# Editing a minibinder against a ParB N-terminal domain-containing protein

The target, from Candidatus Micrarchaeota (possibly a single domain of the protein): MRFHIVCISELKGHEFPEQSRVDELERDLRKRGTLLKPIVADRGTKVILDGHCRCDALRRLGCSKVAVRFVDYSSGEIEVRRWSGGEITKEEVLEAGMRGILMKPKTSKHMIIRDGRRLHISRICRNEHIPLAKLS

The starting binder, 69 residues long: QLNLRYSEERGYILEFGDVIIPSDVYVPGNSEAVKKRILELLEKYKDDPEAQEALRLAYENVDELVARN

Predicted starting complex, target first:
Amino acid sequence: MRFHIVCISELKGHEFPEQSRVDELERDLRKRGTLLKPIVADRGTKVILDGHCRCDALRRLGCSKVAVRFVDYSSGEIEVRRWSGGEITKEEVLEAGMRGILMKPKTSKHMIIRDGRRLHISRICRNEHIPLAKLS
Amino acid sequence: QLNLRYSEERGYILEFGDVIIPSDVYVPGNSEAVKKRILELLEKYKDDPEAQEALRLAYENVDELVARN
Repeated sequence: MRFHIVCISELKGHEFPEQSRVDELERDLRKRGTLLKPIVADRGTKVILDGHCRCDALRRLGCSKVAVRFVDYSSGEIEVRRWSGGEITKEEVLEAGMRGILMKPKTSKHMIIRDGRRLHISRICRNEHIPLAKLS
Repeated sequence: QLNLRYSEERGYILEFGDVIIPSDVYVPGNSEAVKKRILELLEKYKDDPEAQEALRLAYENVDELVARN
């Protein structure tokens, strides 16, 4: 339940958003008028872990802010893997974000351990239905 | 354990345990369109045995998946 409304400019992307998804999401957000869930970012570095397309789509709609749930990325409960199945480290993700040398779309897949189950990290967020008016 | 979920970030995704596959498209109430998409994903992920298993289960249970989501 703990999320914050922050300026998108305070966050650091580590991955290029996939433009076809950004196009679709812009249309969906414009029609619906709400952001369904907060994005996920590391508290310490402000590197985005899940939410690159949403940030890009919100900027296209003229919003300067986004709802974010911060996590401690150093936690052993958080794992990162490649969507392609290969290896990737948290250090590589953070370096990409901090240096602004972005990875290709759909590179990193972030998981979180809850009750012995490995879930996509977005599962820590609830549907909040944040009005876009609050994100301008 | 097998779910078809909407993600703002990625569109519709299939989840089976810790296996997560972007499905790209969901057509509400149209099991045949979903079946067609699953066949396309089976080809796309032909070299990924875990994805193959999840997709085959999704194909066998399309009606339940569509009704539940």

The target site includes helical residues such as Arg21, Leu25, Arg32, Arg54, Ser122 and Arg123, loop residues such as Leu36, Asp50, Trp83 and Lys106, and strand residues Lys109, Met111 and Arg117 through His120. All structures and binding outcomes here are computed predictions, not measurements.

## The binder's first strand and its neighbors

The first variant is Y6F/E8D/E15N. The starting design has no reliable pose, so the old residues have no known partners. Computed binding goes down. The variant cannot be placed reliably either, leaving no contacts to explain the drop.

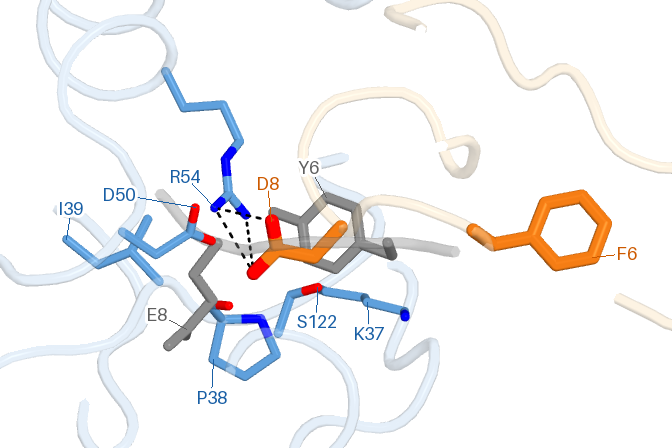
E8D and Y6F near target Lys37, Asp50 and Arg54, with the old binder overlaid on the new pose (old side chains gray, new ones orange, target residues blue). Each close-up shows one of several predicted models, with close polar atoms joined by dashes; a bond that most other predictions lack is treated as absent in the text.

E8I, also made on the starting design, swaps a loop acid with no established contacts for a branched hydrophobe. It scores below the start. The pose remains uncertain, and so does the cause.

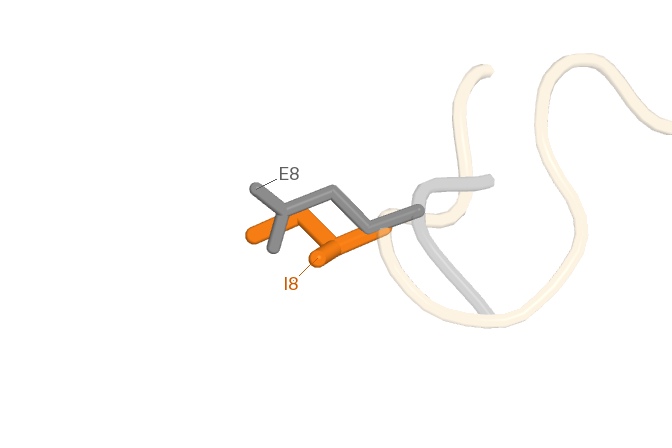
E8I, with the old binder overlaid on the new pose and no target residue near enough to draw.

S7D puts an acid in the first strand, where binder Ser7 has no assignable partner. This variant is expected to be a stronger binder and becomes the running best. A credible pose appears, with Asp7 grazing target Arg21 and Ser122. Negative charge may suit this arginine-rich surface, though such light contact explains little.

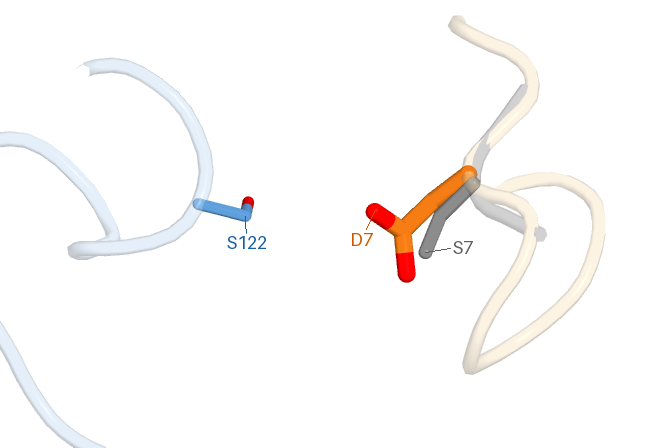
S7D beside target Ser122.

R10Y/G11Y/I20Y introduces three tyrosines. In the running best, binder Arg10 pairs with target Asp50 and rests on Trp83, binder Gly11 brushes target Arg21, and binder Ile20 sits against target Trp83, Met111 and His120. Computed binding falls sharply, and the pose becomes unreliable. Crowding is plausible, but no single edit can be blamed.

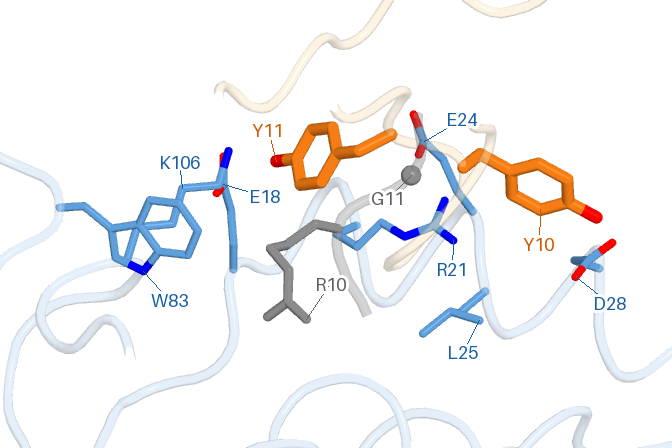
R10Y and G11Y overlaid on the earlier pose, near target Arg21, Leu25 and Trp83.

In R5F/P22M/V27T, the outgoing Arg5 lies near the like charges of target Lys37 and Arg123, Pro22 touches target Trp83, and Val27 has no consistent partner. The variant scores far above the running best and replaces it, keeping Asp7.

Phe5 now lies against target Ser122 and Arg123, Met22 reaches Lys106 as well as Trp83, and Thr27 still makes no lasting contact. Binder Asp7 gains a hydrogen bond to target Ser122 but comes close to the acidic Asp50, and binder Glu9 gains a backbone hydrogen bond to target Arg21. Binder Tyr6 loses its hold on target Arg21, Asp28 and Leu36. Less repulsion and broader packing could both help, but the edits are not tested separately.

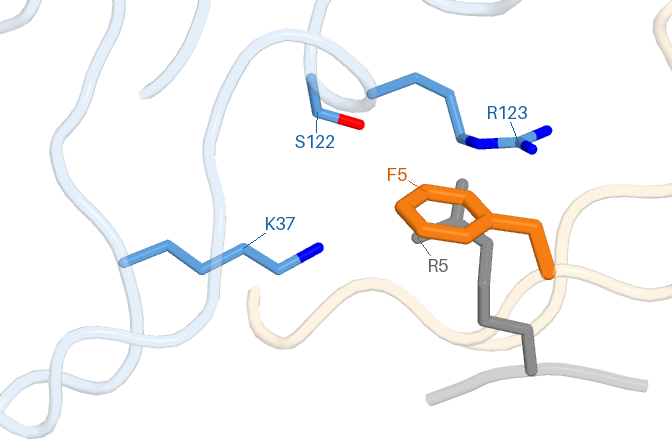
R5F among target Lys37, Ser122 and Arg123.

## The second strand, facing target Trp83 and His120

E15M replaces binder Glu15, which lies against target Leu119, hydrogen bonds to the His120 backbone and forms a salt bridge with Arg123. The variant is expected to be a much weaker binder, and no dependable pose remains. Methionine has similar reach, so the likely problem is the missing carboxylate.

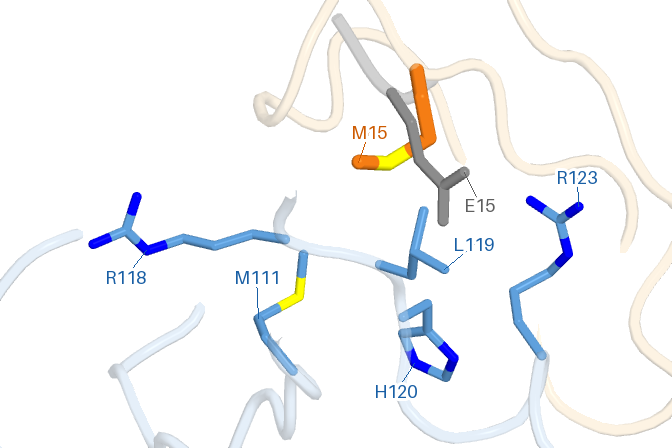
E15M near target Leu119, His120 and Arg123.

R10T shortens binder Arg10, which now bridges to the target's own Glu15 and Asp50 while leaning on Trp83. Computed binding drops steeply, and the binder loses its defined placement. A short, beta-branched side chain may be unable to occupy the space beside Trp83.

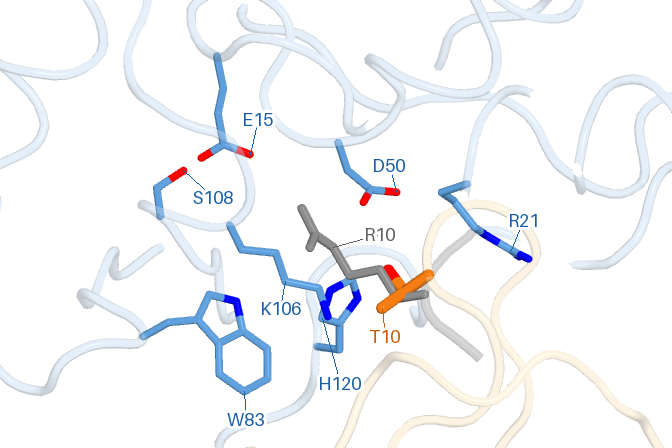
R10T near target Glu15, Asp50 and Trp83.

R10Q takes the same arginine, with its salt bridges and tryptophan contact, to a longer neutral residue than threonine. It scores about level with the running best and is not kept. Gln10 only skims target Asp50, Trp83 and His120. The salt bridges therefore look dispensable, which suggests that threonine's problem is size or shape.

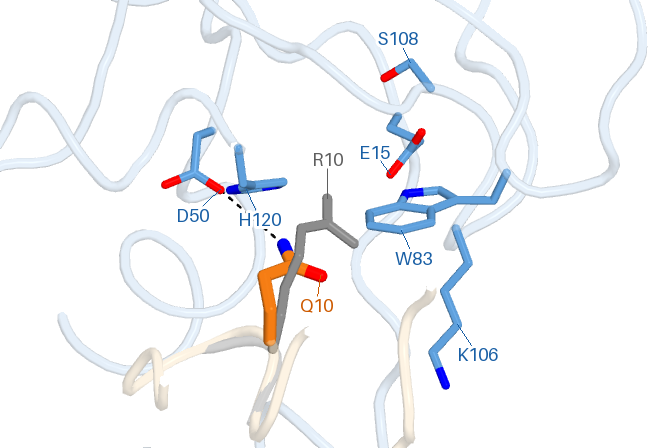
R10Q near target Asp50, Trp83 and His120.

E15P returns to the binder glutamate that touches target Leu119, His120 and Arg123. It scores far below the running best, with no trustworthy pose. Proline lacks the acid, as methionine does, and it also removes a backbone NH, which may disturb the strand.

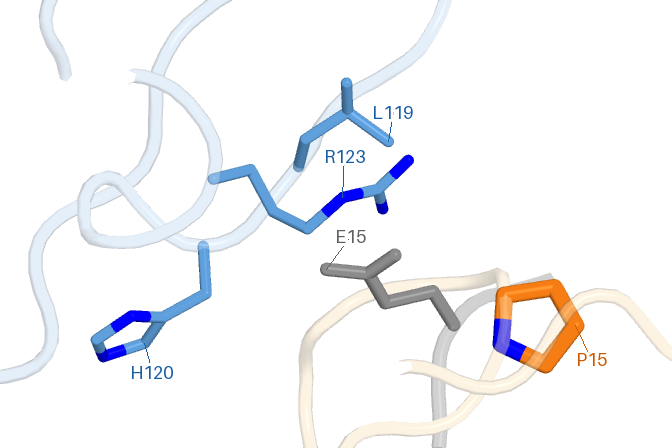
E15P beside target Leu119, His120 and Arg123.

R10H puts a small aromatic ring in place of the arginine contacting target Glu15, Asp50 and Trp83. Computed binding goes up, and His10 joins the running best. The salt bridges are gone, but the ring rests on Trp83. Binder Ile20 picks up contact with target His120, while binder Glu9 gives up its backbone bond to target Arg21. A compact, flat side chain probably fits beside the tryptophan better than threonine or the flexible arginine and glutamine.

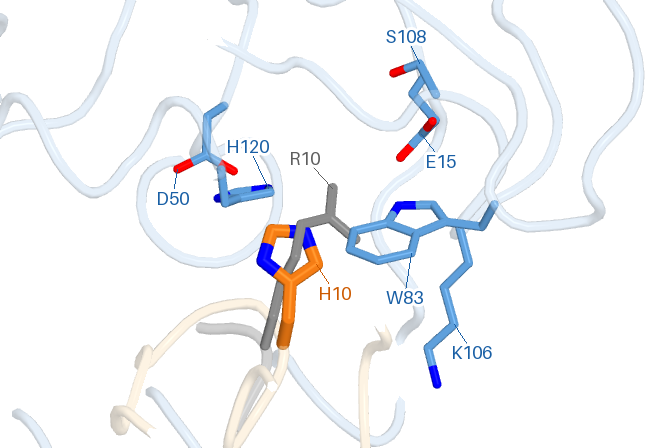
R10H near target Asp50, Trp83 and His120.

## Along the binder's sheet

N3E adds an acid where binder Asn3 only just reaches target Arg123. Computed binding is essentially unchanged, and the edit is dropped. Glu3 is equally marginal and forms no salt bridge, so extra negative charge seems to need a well-placed partner.

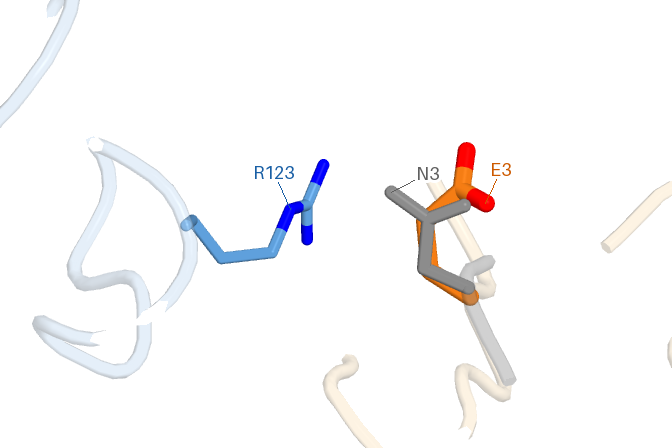
N3E near target Arg123.

F16Y adds a hydroxyl to binder Phe16, which has no regular contact with the target. The variant scores about the same as the running best and is set aside. Tyr16 also stays off the target, consistent with a position that does little at the interface.

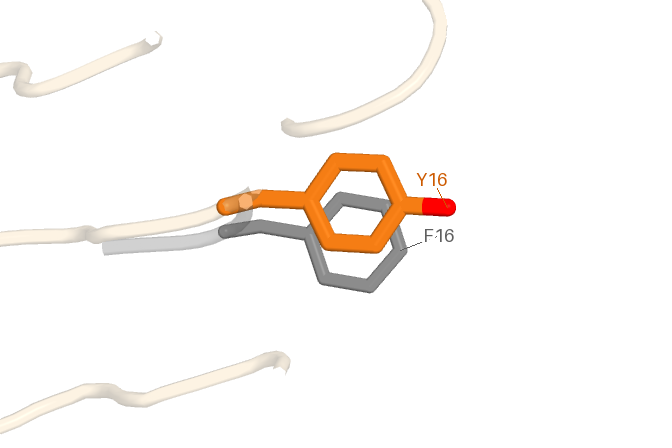
F16Y, with no target residue close enough to show.

Y6N/E15H/I20V edits all three strands. Binder Tyr6 lightly touches target Arg21 and Lys37, and binder Glu15 engages target Leu119, His120 and Arg123. Binder Ile20 nestles among target Trp83, Lys109, Met111, Arg118, Leu119 and His120, with a backbone hydrogen bond to Lys109.

The variant is expected to be a far weaker binder and has no convincing pose. Losing the glutamate could be enough, given the earlier single edits, so the effects of Asn6 and Val20 remain unknown.

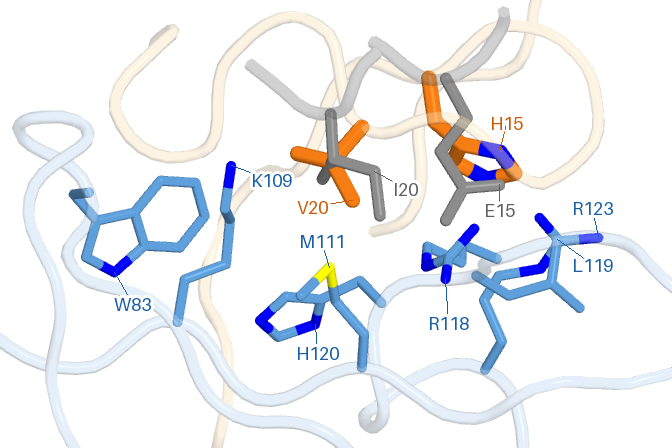
I20V and E15H overlaid on the earlier pose, near target Trp83, Met111, His120 and Arg123.

## The acidic turn and the second strand

E8I now comes up on the running best. Here binder Glu8 makes a backbone hydrogen bond to target Arg21, lies along Leu25, Leu36 and Arg54, and forms a salt bridge with Arg32. Computed binding goes down.

Ile8 retains only the Arg21 bond and the Leu36 contact. Binder Asp7 gains a salt bridge to target Lys37, and binder Glu9 gains contacts with target Arg21 and Leu25 but loses its bond to the Arg54 backbone. Binder His10 and Ile20 slip off target Trp83 and His120, respectively. Glutamate apparently supplies both a long stem for the leucines and a charged tip for Arg32.

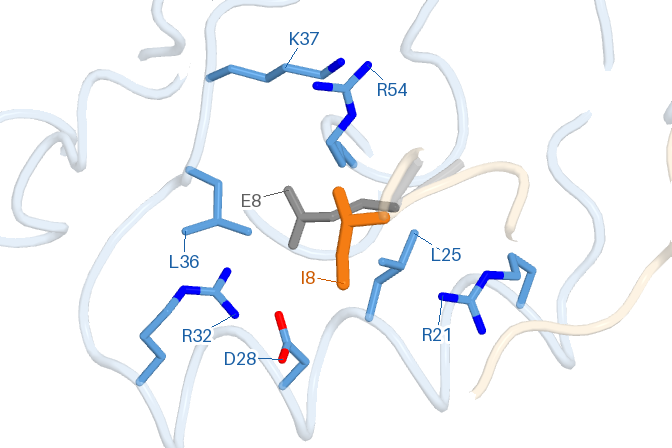
E8I among target Arg21, Leu25, Arg32 and Leu36.

E9A trims the next acid. Binder Glu9 sits against target Gly51 and Cys53, hydrogen bonds to the backbone of His52, Cys53 and Arg54, and forms a salt bridge with Arg54. The variant scores far below the running best, and its placement becomes uncertain. These target residues begin a helix, where exposed backbone NH groups typically welcome a carboxylate. Alanine cannot provide that cap.

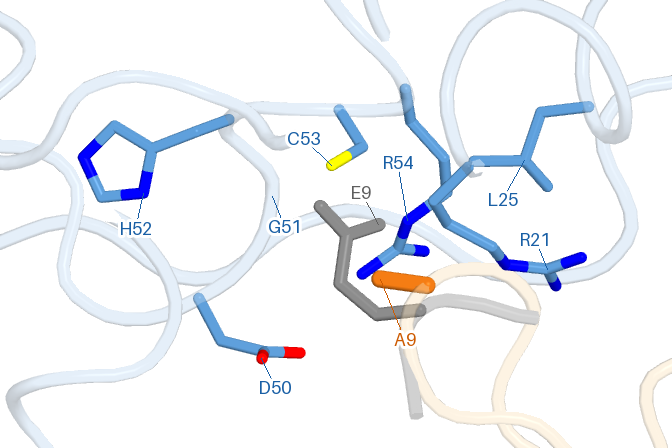
E9A near target Gly51, His52, Cys53 and Arg54.

E9M puts a long, uncharged side chain in place of the same helix-capping glutamate. Computed binding again plunges, with no reliable pose. Since length alone does not rescue the position, the carboxylate is probably what matters.

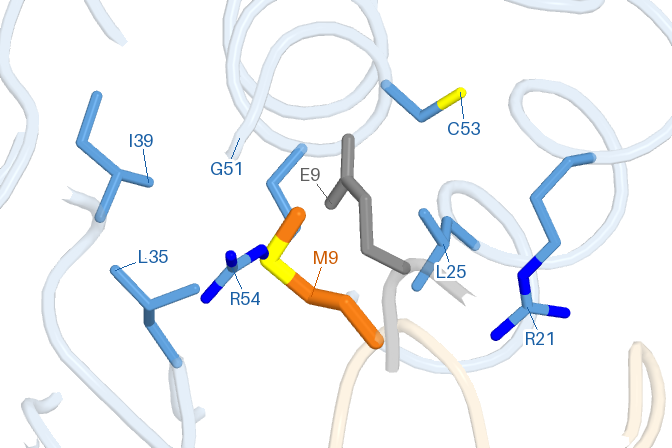
E9M overlaid on the earlier pose, near target Gly51, Cys53 and Arg54.

E8P replaces the binder glutamate that contacts target Arg21, Leu25, Arg32, Leu36 and Arg54. It is expected to be a much weaker binder. Pro8 keeps the Arg21 bond and touches Leu36 and Lys37, but the Arg32 salt bridge is gone.

Binder Glu9 shifts, losing its bond to the target's Arg54 backbone, gaining bonds to Arg21 and Gly51, and approaching the like charge of Asp50. Binder Ile20 again leaves target His120. Proline shares isoleucine's lack of charge and reach, and its rigidity may further misalign the neighboring acid.

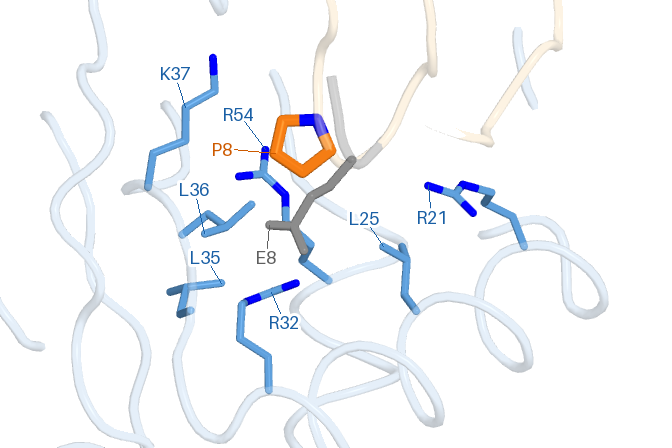
E8P among target Arg21, Arg32, Leu36 and Lys37.

E15D keeps the charge but removes a methylene from the binder residue spanning target Leu119, His120 and Arg123. It scores well below the running best, a large loss. Asp15 preserves the Arg123 salt bridge but loses the Leu119 packing and the bond to the His120 backbone, and binder Ile20 loses target Arg118. Together with the methionine result, this suggests that the position needs both charge and length.

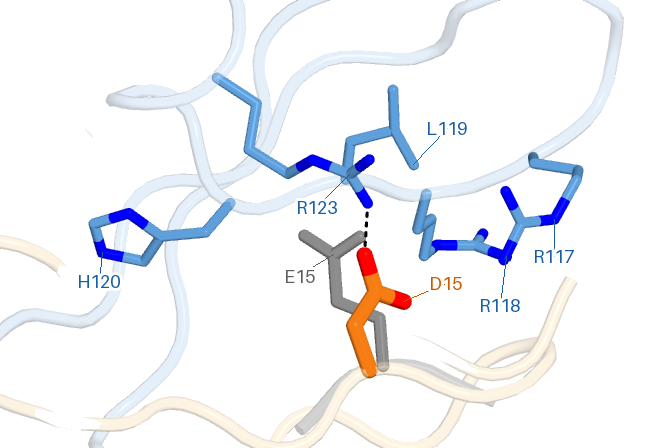
E15D beside target Leu119, His120 and Arg123.

D7E/E8D/I13F lengthens one acid, shortens another and enlarges a hydrophobe. Binder Asp7 hydrogen bonds to target Ser122 near Asp50, binder Glu8 stretches across target Leu25 and Leu36 to Arg32, and binder Ile13 rests on target His120. Computed binding goes down sharply, and no pose is well supported. Net charge is unchanged, so geometry is the likely cause, though the responsible edit cannot be singled out.

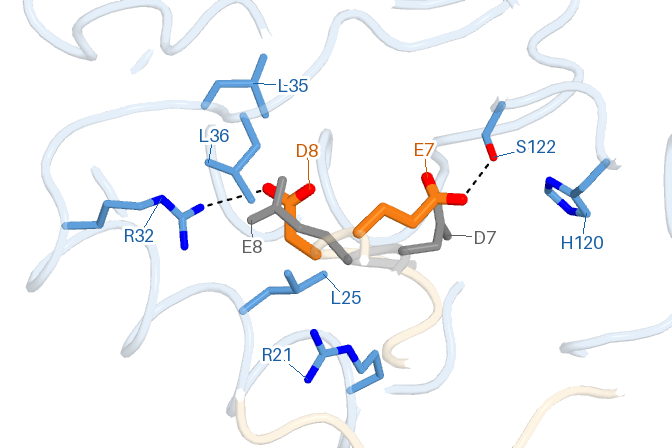
E8D and D7E near target Arg21, Arg32, Leu36 and Ser122.

## The whole interface

The best design overall carries R5F/S7D/R10H/P22M/V27T: QLNLFYDEEHGYILEFGDVIIMSDVYTPGNSEAVKKRILELLEKYKDDPEAQEALRLAYENVDELVARN

It has a confidently modeled interface and is expected to be a much stronger binder than the start.

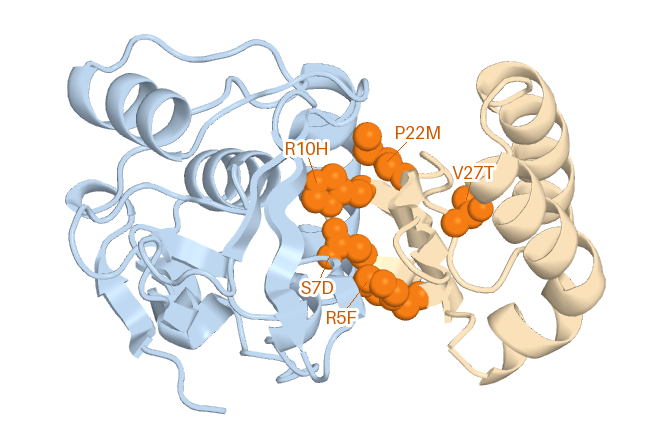
The final complex, with the target pale blue, the binder pale orange and the side chains that differ from the start as orange spheres.

The predictions favor precisely placed acids on the binder: Glu9 capping the target helix at His52 to Arg54, Glu15 reaching both the His120 backbone and Arg123, and Glu8 crossing the leucines to Arg32. They also favor Asp7 beside target Ser122.

Around target Trp83, the favored arrangement is a compact ring at binder position 10, with hydrophobic Ile20 and Met22 alongside, and Phe5 replaces a positive charge near target Arg123. Support for positions 5, 20 and 22 comes only from contacts and combined edits. Binder Asp18 and Asp24 pair with target Arg118 and Lys106, but neither is tested.

Binder positions 3 and 16 tolerate the edits tried, without predicted gain. The changes to avoid, by these predictions, are removing the acid at 8, 9 or 15, shortening it at 15, putting threonine at 10, and adding tyrosines at 10, 11 and 20 together.